# A helical minibinder against TTHA0372

The starting design is an 84-residue, three-helix minibinder that rests its first two helices against the target, the UPF0102 protein TTHA0372 from Thermaceae.

Target sequence: MGALRGRWAEEEALRFLLGKGYRLLWRNRRTPFGEVDLFMEKDGVYVVVEVKQRASARFGAPLEAITPGKVRRLLQSARFLLGRDDLPVRLEAVLVHGTPKDFRLEHLVLEL

Starting design: QSEEEKKHEKAMVKKAKENIKELRKKLKKTSSIKSQIMYLTEIIELVKGMKAFLKENGGDPDDLEEELEEDEELLEELLRRLRQ

This is the structural model for those sequences.
């Protein structure tokens, strides 16, 4: 099922980040600027995480789906969710390559 | 929810609407097909986000749904023209 496939990738990304010491605050939250997949905290810094699922096992490819416009919308979404715009926010992505039985994760920090 | 938080939310919704208006002005001023696609793509994403937000929070997204349909048709046309 397509919904189950998409949800499995987000679950794996979440598990991965929790294992790295991130703390989950919200997930799948809608804002006037778009939806935030995972909103987390690590070492006192708020983090917006975009989860992308790719069928290919190829890695190192540029992340063409995350544009400067998308970066701006994610930042504005974080400020909406926080209720203020004076806190540091980091933007990250987790690329989930492959299938539920055979996958690999790539964790990236996005430029603001 | 505090009064400061409510004020911030209202300001952010207004900002999102202003972003759409500014992008539409830029879209109207440019004759470059590539620039038109860039601005329109950003508009479509903001309209989608606002539509989903209003629907979830009890607002009326009907005007936005109509805008989105028109914007998506235009984007298809611009993409066809770029490939020529």
């Amino acid at each position: 099922m397509g919904a189950l496939r998409g949800r499995w990738a987000e679950e794996e990304a979440l598990r991965f980040l929790l294992g790295k010491g991130y703390r989950l605050l919200w997930r799948n939250r809608r804002t006037p600027f778009g939806e935030v997949d995972l909103f987390m905290e690590k070492d006192g810094v708020y983090v917006v995480v975009e989860v992308k699922q790719r069928a290919s096992a190829r890695f190192g490819a540029p992340l063409e789906a995350i544009t400067p416009g998308k970066v701006r919308r994610l930042l504005q979404s974080a400020r909406f969710l926080l209720g203020r715009d004076d806190l540091p926010v980091r933007l990250e992505a987790v690329l989930v390559h492959g299938t539920p039985k055979d996958f690999r994760l790539e964790h990236l920090v996005l430029e603001l | 929810q505090s009064e400061e938080e409510k004020k911030h939310e209202k300001a952010m919704v207004k900002k999102a609407k202003e972003n759409i208006k500014e992008l539409r002005k830029k879209l109207k001023k440019t004759s470059s097909i590539k620039s038109q696609i860039m601005y329109l793509t950003e508009i479509i994403e903001l309209v989608k986000g606002m539509k989903a937000f209003l629907k979830e929070n009890g607002g009326d997204p009907d005007d936005l749904e109509e805008e989105l349909e028109e914007d998506e048709e235009l984007l298809e046309e611009l993409l066809r023209r770029l490939r020529q």

Helix 1 lies across the target's P32–F33 loop and reaches Q76 and F80 on a target helix. Helix 2 meets the same loop with nonpolar side chains and sets glutamates against target R30 and R73.

All structures and outcomes here come from computation rather than measurement. Each mutant is built on and compared with the template, the best design so far. Swaps are always in the binder.

## Around target R30, P32 and R73

Q: Binder A52 on helix 2 grazes target R30, while E56 in the following loop forms a salt bridge with it. Is A52E with E56Q a favourable change?

A: No, it is predicted to be unfavourable. E52 takes over the salt bridge, and Q56 hardly reaches R30. Hydrogen bonds also appear between binder H8 and target D85, and between the backbones of binder M50 and target P32. These gains leave the decline unexplained.

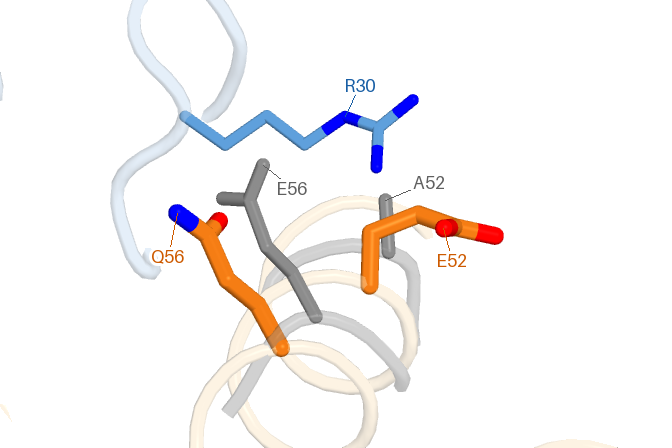
E56Q and A52E beside target R30, with old side chains in gray, new ones in orange and target residues in blue. Here and below, any dashes link polar atoms that lie close in one sampled model; only those that persist from model to model count as bonds in the text.

Q: A16 on helix 1 sits against target P32 and F33, and E56 pairs with target R30. If A16P and E56L were the only differences from the template, would binding remain the same?

A: No, predicted binding falls sharply. No reliable complex emerges. Proline lacks the backbone NH that a helix uses for hydrogen bonding, so it may distort helix 1.

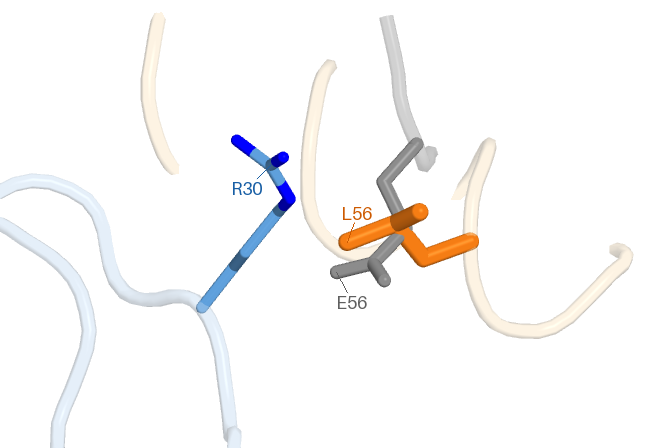
E56L beside target R30.

Q: A16L changes the same alanine at target P32 and F33, while E45Q neutralizes a helix 2 glutamate lying against target R73. Is the pair an upgrade?

A: No, a large predicted downgrade. The binder cannot be placed with confidence. Leucine may be too big for the alanine's space, though the lost charge could also matter.

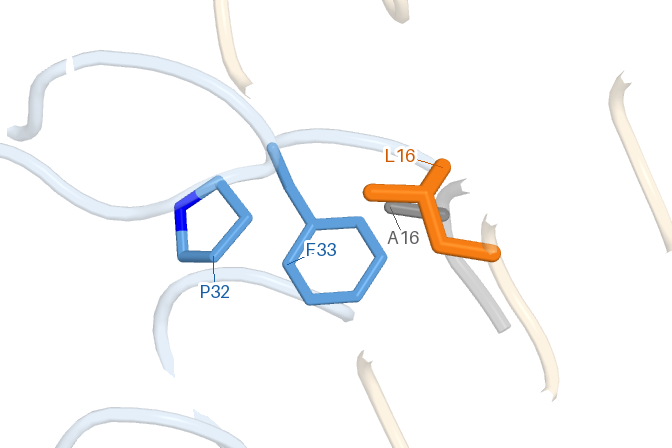
A16L with target P32 and F33.

Q: On helix 2, E42 touches target G69 and forms a salt bridge with R73, while F53 covers target T31, P32 and F80. Does E42H with F53L favour binding?

A: No, the prediction is strongly unfavourable. How the chains meet becomes uncertain. Losing either the charge pair or the broad aromatic surface could be responsible.

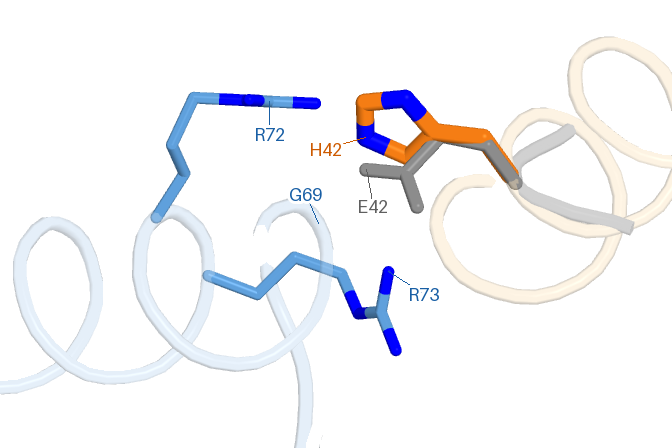
E42H laid onto the earlier design's pose, near target G69, R72 and R73.

Q: V13 on helix 1 touches target P32, and E56 pairs with target R30. Would binding be unchanged by V13I and E56M?

A: No, it is expected to decrease greatly. There is no dependable structure to explain why, although even one extra carbon might crowd P32.

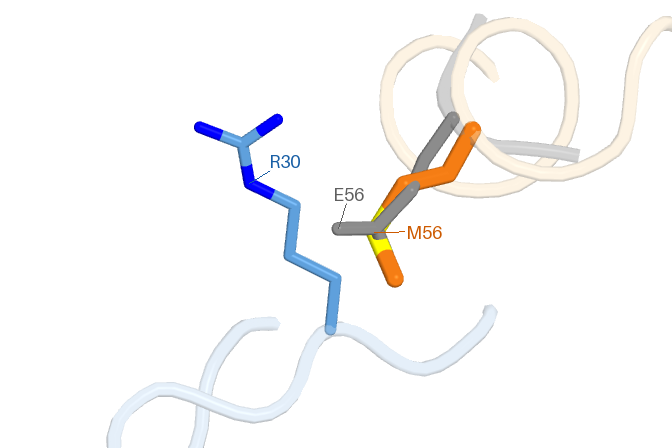
E56M next to target R30.

## Helix 2 along the target's T31–G34 stretch

Q: G49 on helix 2 only skims target T31, P32 and G34, and E56 still has its salt bridge to target R30. Is G49A with E56P an upgrade?

A: Yes, a predicted upgrade, and this mutant replaces the starting design as the template. A49 rests on target F33, while P56 scarcely meets R30. Binder H8 gains contact with target F80 and a hydrogen bond to its backbone, and binder M50 eases off P32. Alanine plausibly fills a small gap and steadies the helix, though its effect cannot be separated from the proline's. The R30 salt bridge appears dispensable.

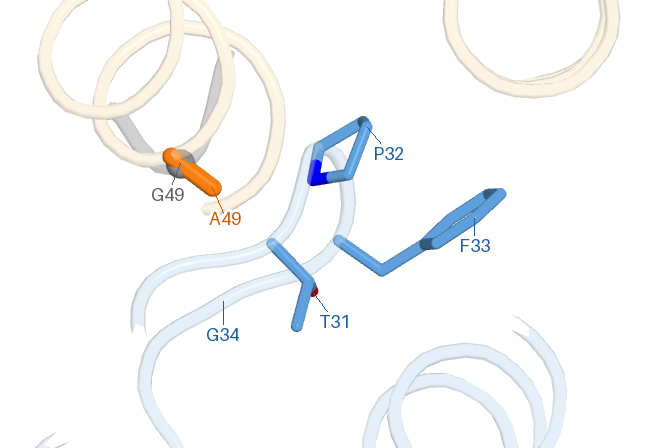
G49A with target T31, P32, F33 and G34.

Q: M50 on helix 2 now just brushes target P32, while L23 on helix 1 and R81 on helix 3 have no lasting target contact. Would binding stay the same with L23Y, M50L and R81K?

A: No, predicted binding increases, and all three swaps enter the template. L50 settles onto P32, Y23 lightly touches target R72, and K81 stays out of the interface. Leucine may fit the proline ring better than flexible methionine does, and tyrosine may extend the interface.

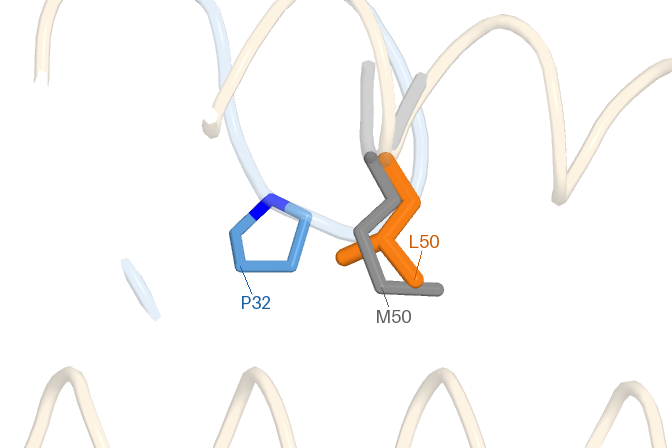
M50L beside target P32.

## Facing target F33, Q76 and F80

Q: On helix 1, E9 touches target F80 and M12 spans target F33 and F80. On helix 2, A49 meets F33. Are E9Y, M12I and A49N favourable together?

A: No, they are computed to be highly unfavourable. The binder finds no convincing position. Asparagine may be too large and polar for the spot beside F33, but either helix 1 swap could share the blame.

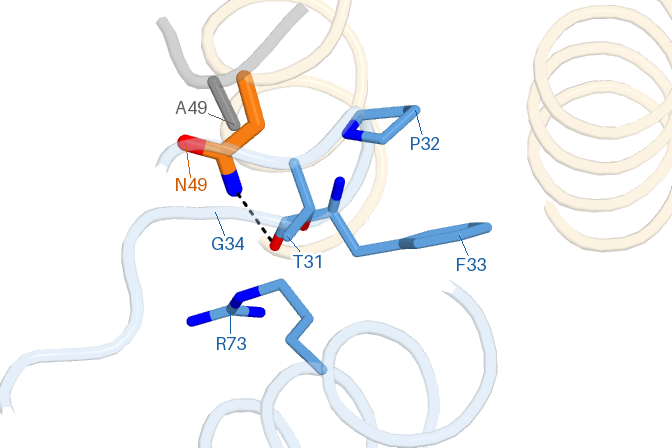
A49N among target T31, P32, F33, G34 and R73.

Q: H8 on helix 1 hydrogen-bonds to the backbone of target F80 and touches G83, while M12 lies on target F33 and F80. Is H8N with M12L an upgrade?

A: No, a steep downgrade in predicted binding. N8 makes no steady contact, and L12 keeps only F80. Binder E9 leaves F80, and binder V13 and L50 leave target P32. The shorter asparagine may fail to hold this end of the helix in place.

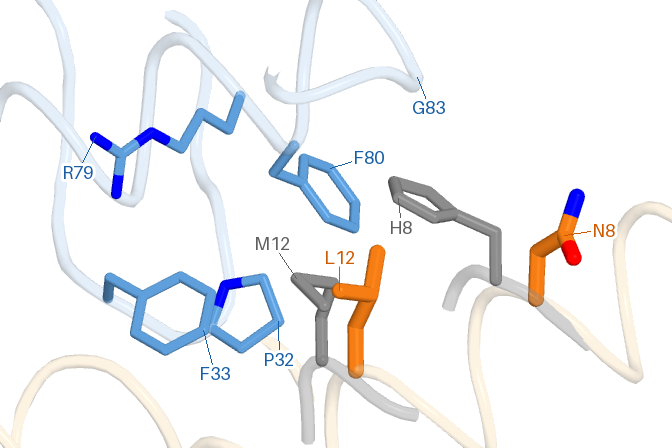
M12L and H8N with target P32, F33, R79, F80 and G83.

Q: E9 rests on target F80, Y23 grazes target R72, and A49 meets target F33. Would binding hold steady under E9I and the reversions Y23L and A49G?

A: No, modelled binding drops a long way. I9 still touches F80, but L23 has no stable contact and G49 merely skims target T31. Binder H8 loses target G83, and binder L46 loses F33. This fits a useful role for the A49 methyl group or the tyrosine, without isolating either.

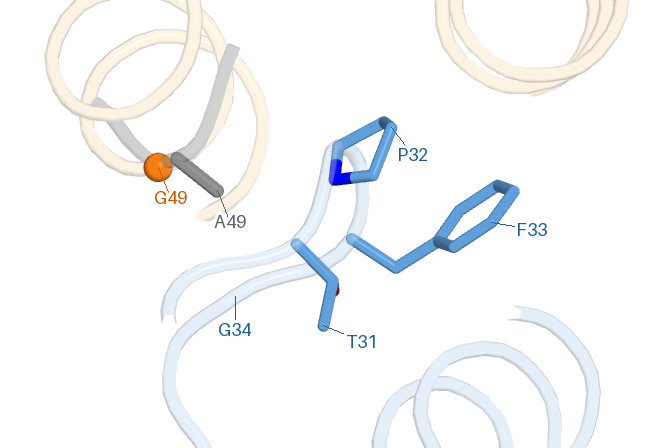
A49G against target T31, P32, F33 and G34.

Q: M12 contacts target F33 and F80, and F53 contacts target T31, P32 and F80. Is M12T with F53I a favourable change?

A: No, it is predicted to be very unfavourable. No trustworthy arrangement results. Both new residues branch close to the backbone, which helices tend to dislike, and isoleucine probably cannot cover what the ring did.

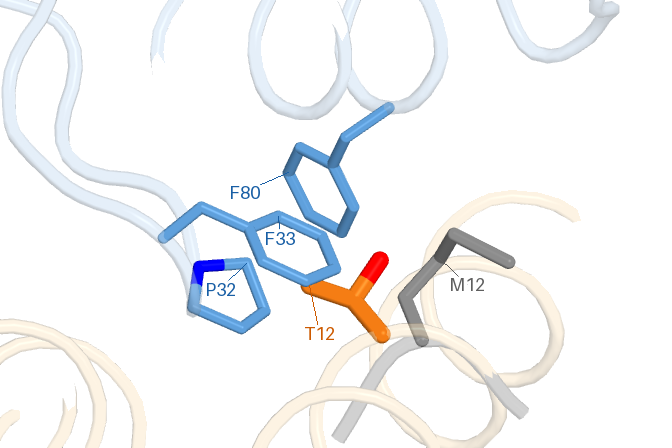
M12T laid onto the earlier design's pose, with target P32, F33 and F80.

Q: A16 sits on target P32 and F33, E42 touches target G69 and pairs with R73, and F53 covers target T31, P32 and F80. Do A16I, E42Q and F53I make an upgrade?

A: No, a major predicted downgrade. The binder's placement is unresolved. Crowding at position 16, the missing charge and the missing ring are all plausible causes.

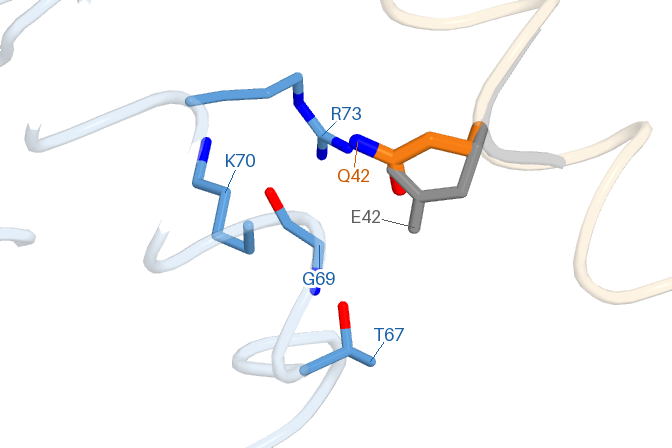
E42Q laid onto the earlier design's pose, near target T67, G69, K70 and R73.

Q: A16 meets target P32 and F33, N19 on helix 1 hydrogen-bonds to target Q76, and L50 touches P32. Would A16G, N19H and L50F leave binding as it is?

A: No, computed binding is much weaker. G16 barely reaches F33, H19 trades the hydrogen bond for a faint touch on target R72, and binder K15 loses its contact with F33. F50 stays on P32. Glycine likely leaves a gap and loosens the helix, though the other swaps may contribute.

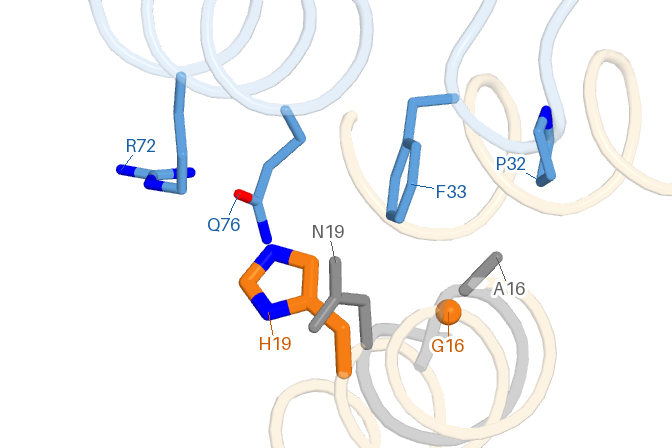
N19H and A16G with target P32, F33, R72 and Q76.

Q: Along helix 1, M12 lies on target F33 and F80, E18 has no steady partner on the target, and N19 bonds to target Q76. Are M12G, E18R and N19M favourable?

A: Yes, the prediction is favourable, and this mutant becomes the template. M19 lies against both F33 and Q76, and binder K15 gains a hydrogen bond to Q76. G12 only grazes target P32, F33 and F80, R18 makes no lasting contact, and binder E9 leaves F80. The new packing at position 19 may outweigh what position 12 gives up, or glycine may let the helix settle differently.

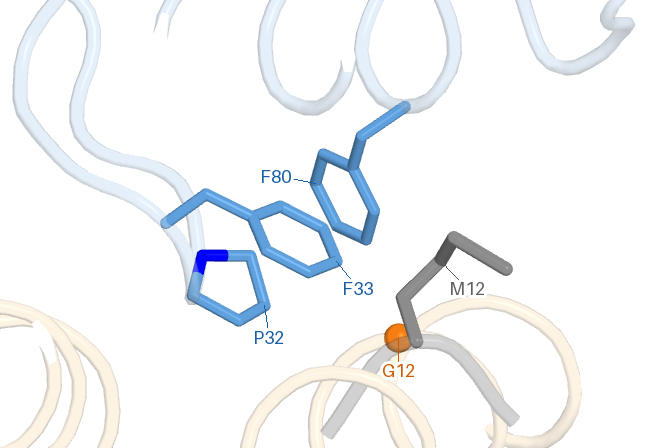
M12G facing target P32, F33 and F80.

## The target's P32–F33 loop and its flanking arginines

Q: E42 touches target G69 and forms the salt bridge to R73, while L50 rests on target P32. Is E42N with L50Y an upgrade?

A: No, a severe downgrade is predicted. No clear docking arrangement appears. Short, neutral asparagine cannot replace the charge pair, and tyrosine may be too bulky beside P32.

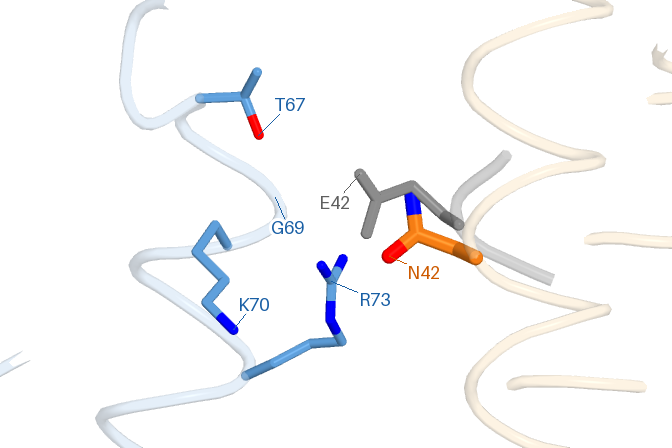
E42N laid onto the earlier design's pose, with target T67, G69, K70 and R73.

Q: K15 on helix 1 lies along target F33 and bonds to Q76, A16 meets target P32 and F33, and L50 touches P32. Would binding remain the same with K15I, A16M and L50Q?

A: No, it is expected to fall substantially. I15 now contacts target G83 and R84, M16 keeps only F33, and Q50 disengages. Binder Y23 loses a hydrogen bond that the template makes to target R72, and binder A52 comes off target R30. The binder seems to have shifted, perhaps pushed by the larger residue at position 16.

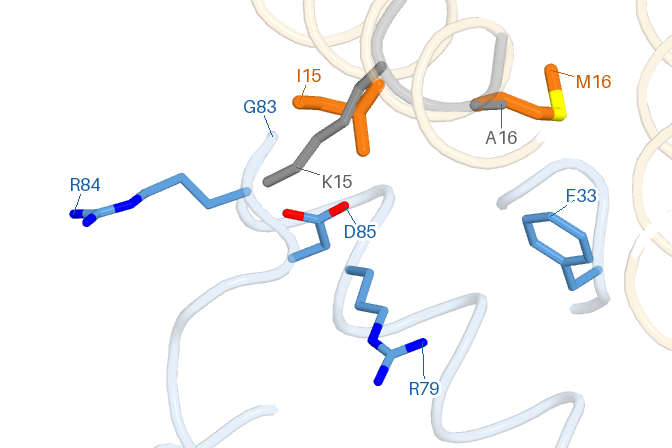
K15I and A16M, with the old binder laid onto the new pose, near target F33, R79, G83, R84 and D85.

Q: On helix 2, E45 touches target R73, L46 spans target F33 and R73, and L50 meets target P32. Do E45Q, L46E and L50N favour binding?

A: No, they are modelled as markedly unfavourable. The complex is too uncertain to read contacts from. Making both leucines polar probably spoils the nonpolar surface that receives the target loop.

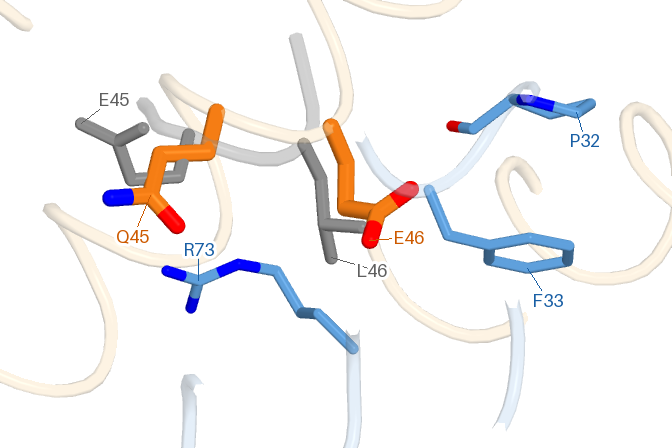
L46E and E45Q laid onto the earlier design's pose, with target P32, F33 and R73.

Q: V13 rests on target P32, and A52 on target R30. Is V13W with A52M an upgrade?

A: No, a large downgrade in predicted binding. The binder has no well-defined position. Both swaps add bulk where small residues already touch the target, so crowding is a reasonable guess.

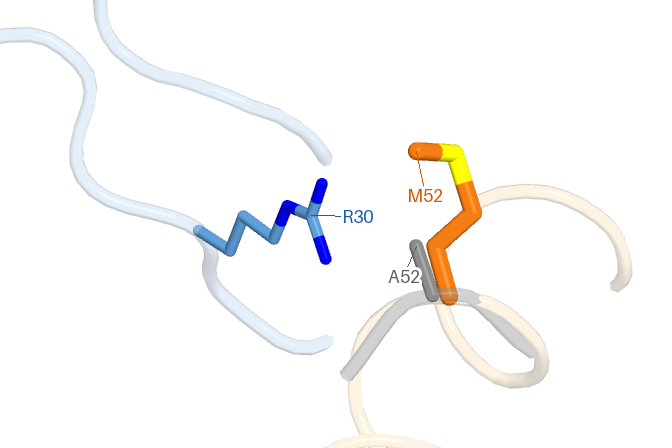
A52M beside target R30.

## The whole interface

The best design carries M12G, E18R, N19M, L23Y, G49A, M50L, E56P and R81K. It is predicted to bind far better than the starting design, and its interface is modelled with confidence.

Final design: QSEEEKKHEKAGVKKAKRMIKEYRKKLKKTSSIKSQIMYLTEIIELVKALKAFLKPNGGDPDDLEEELEEDEELLEELLRKLRQ

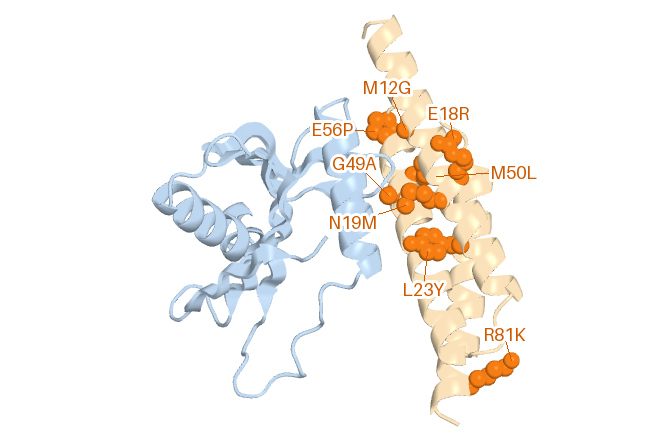
The final complex, with the target in pale blue, the binder in pale orange and side chains that differ from the start as orange spheres.

Every mutant combines swaps, so preferences at single positions are inferences. The predictions favour a snug nonpolar cradle around target P32 and F33: alanine at binder positions 16 and 49, medium-sized side chains at V13, M19, L46 and L50, and an aromatic ring at F53 that also reaches target F80.

Around that cradle they favour polar partners. Binder E42 pairs its negative charge with target R73, with E45 alongside, while binder H8, K15 and Y23 hydrogen-bond to the target's F80 backbone, Q76 and R72, respectively. Neither a salt bridge to target R30 nor a large side chain at binder position 12 appears necessary.

The predictions argue against replacing binder A16 with anything larger or smaller, enlarging V13 or A52, making L46 or L50 polar, putting an aromatic ring at position 50, neutralizing E42, or giving up the ring of F53.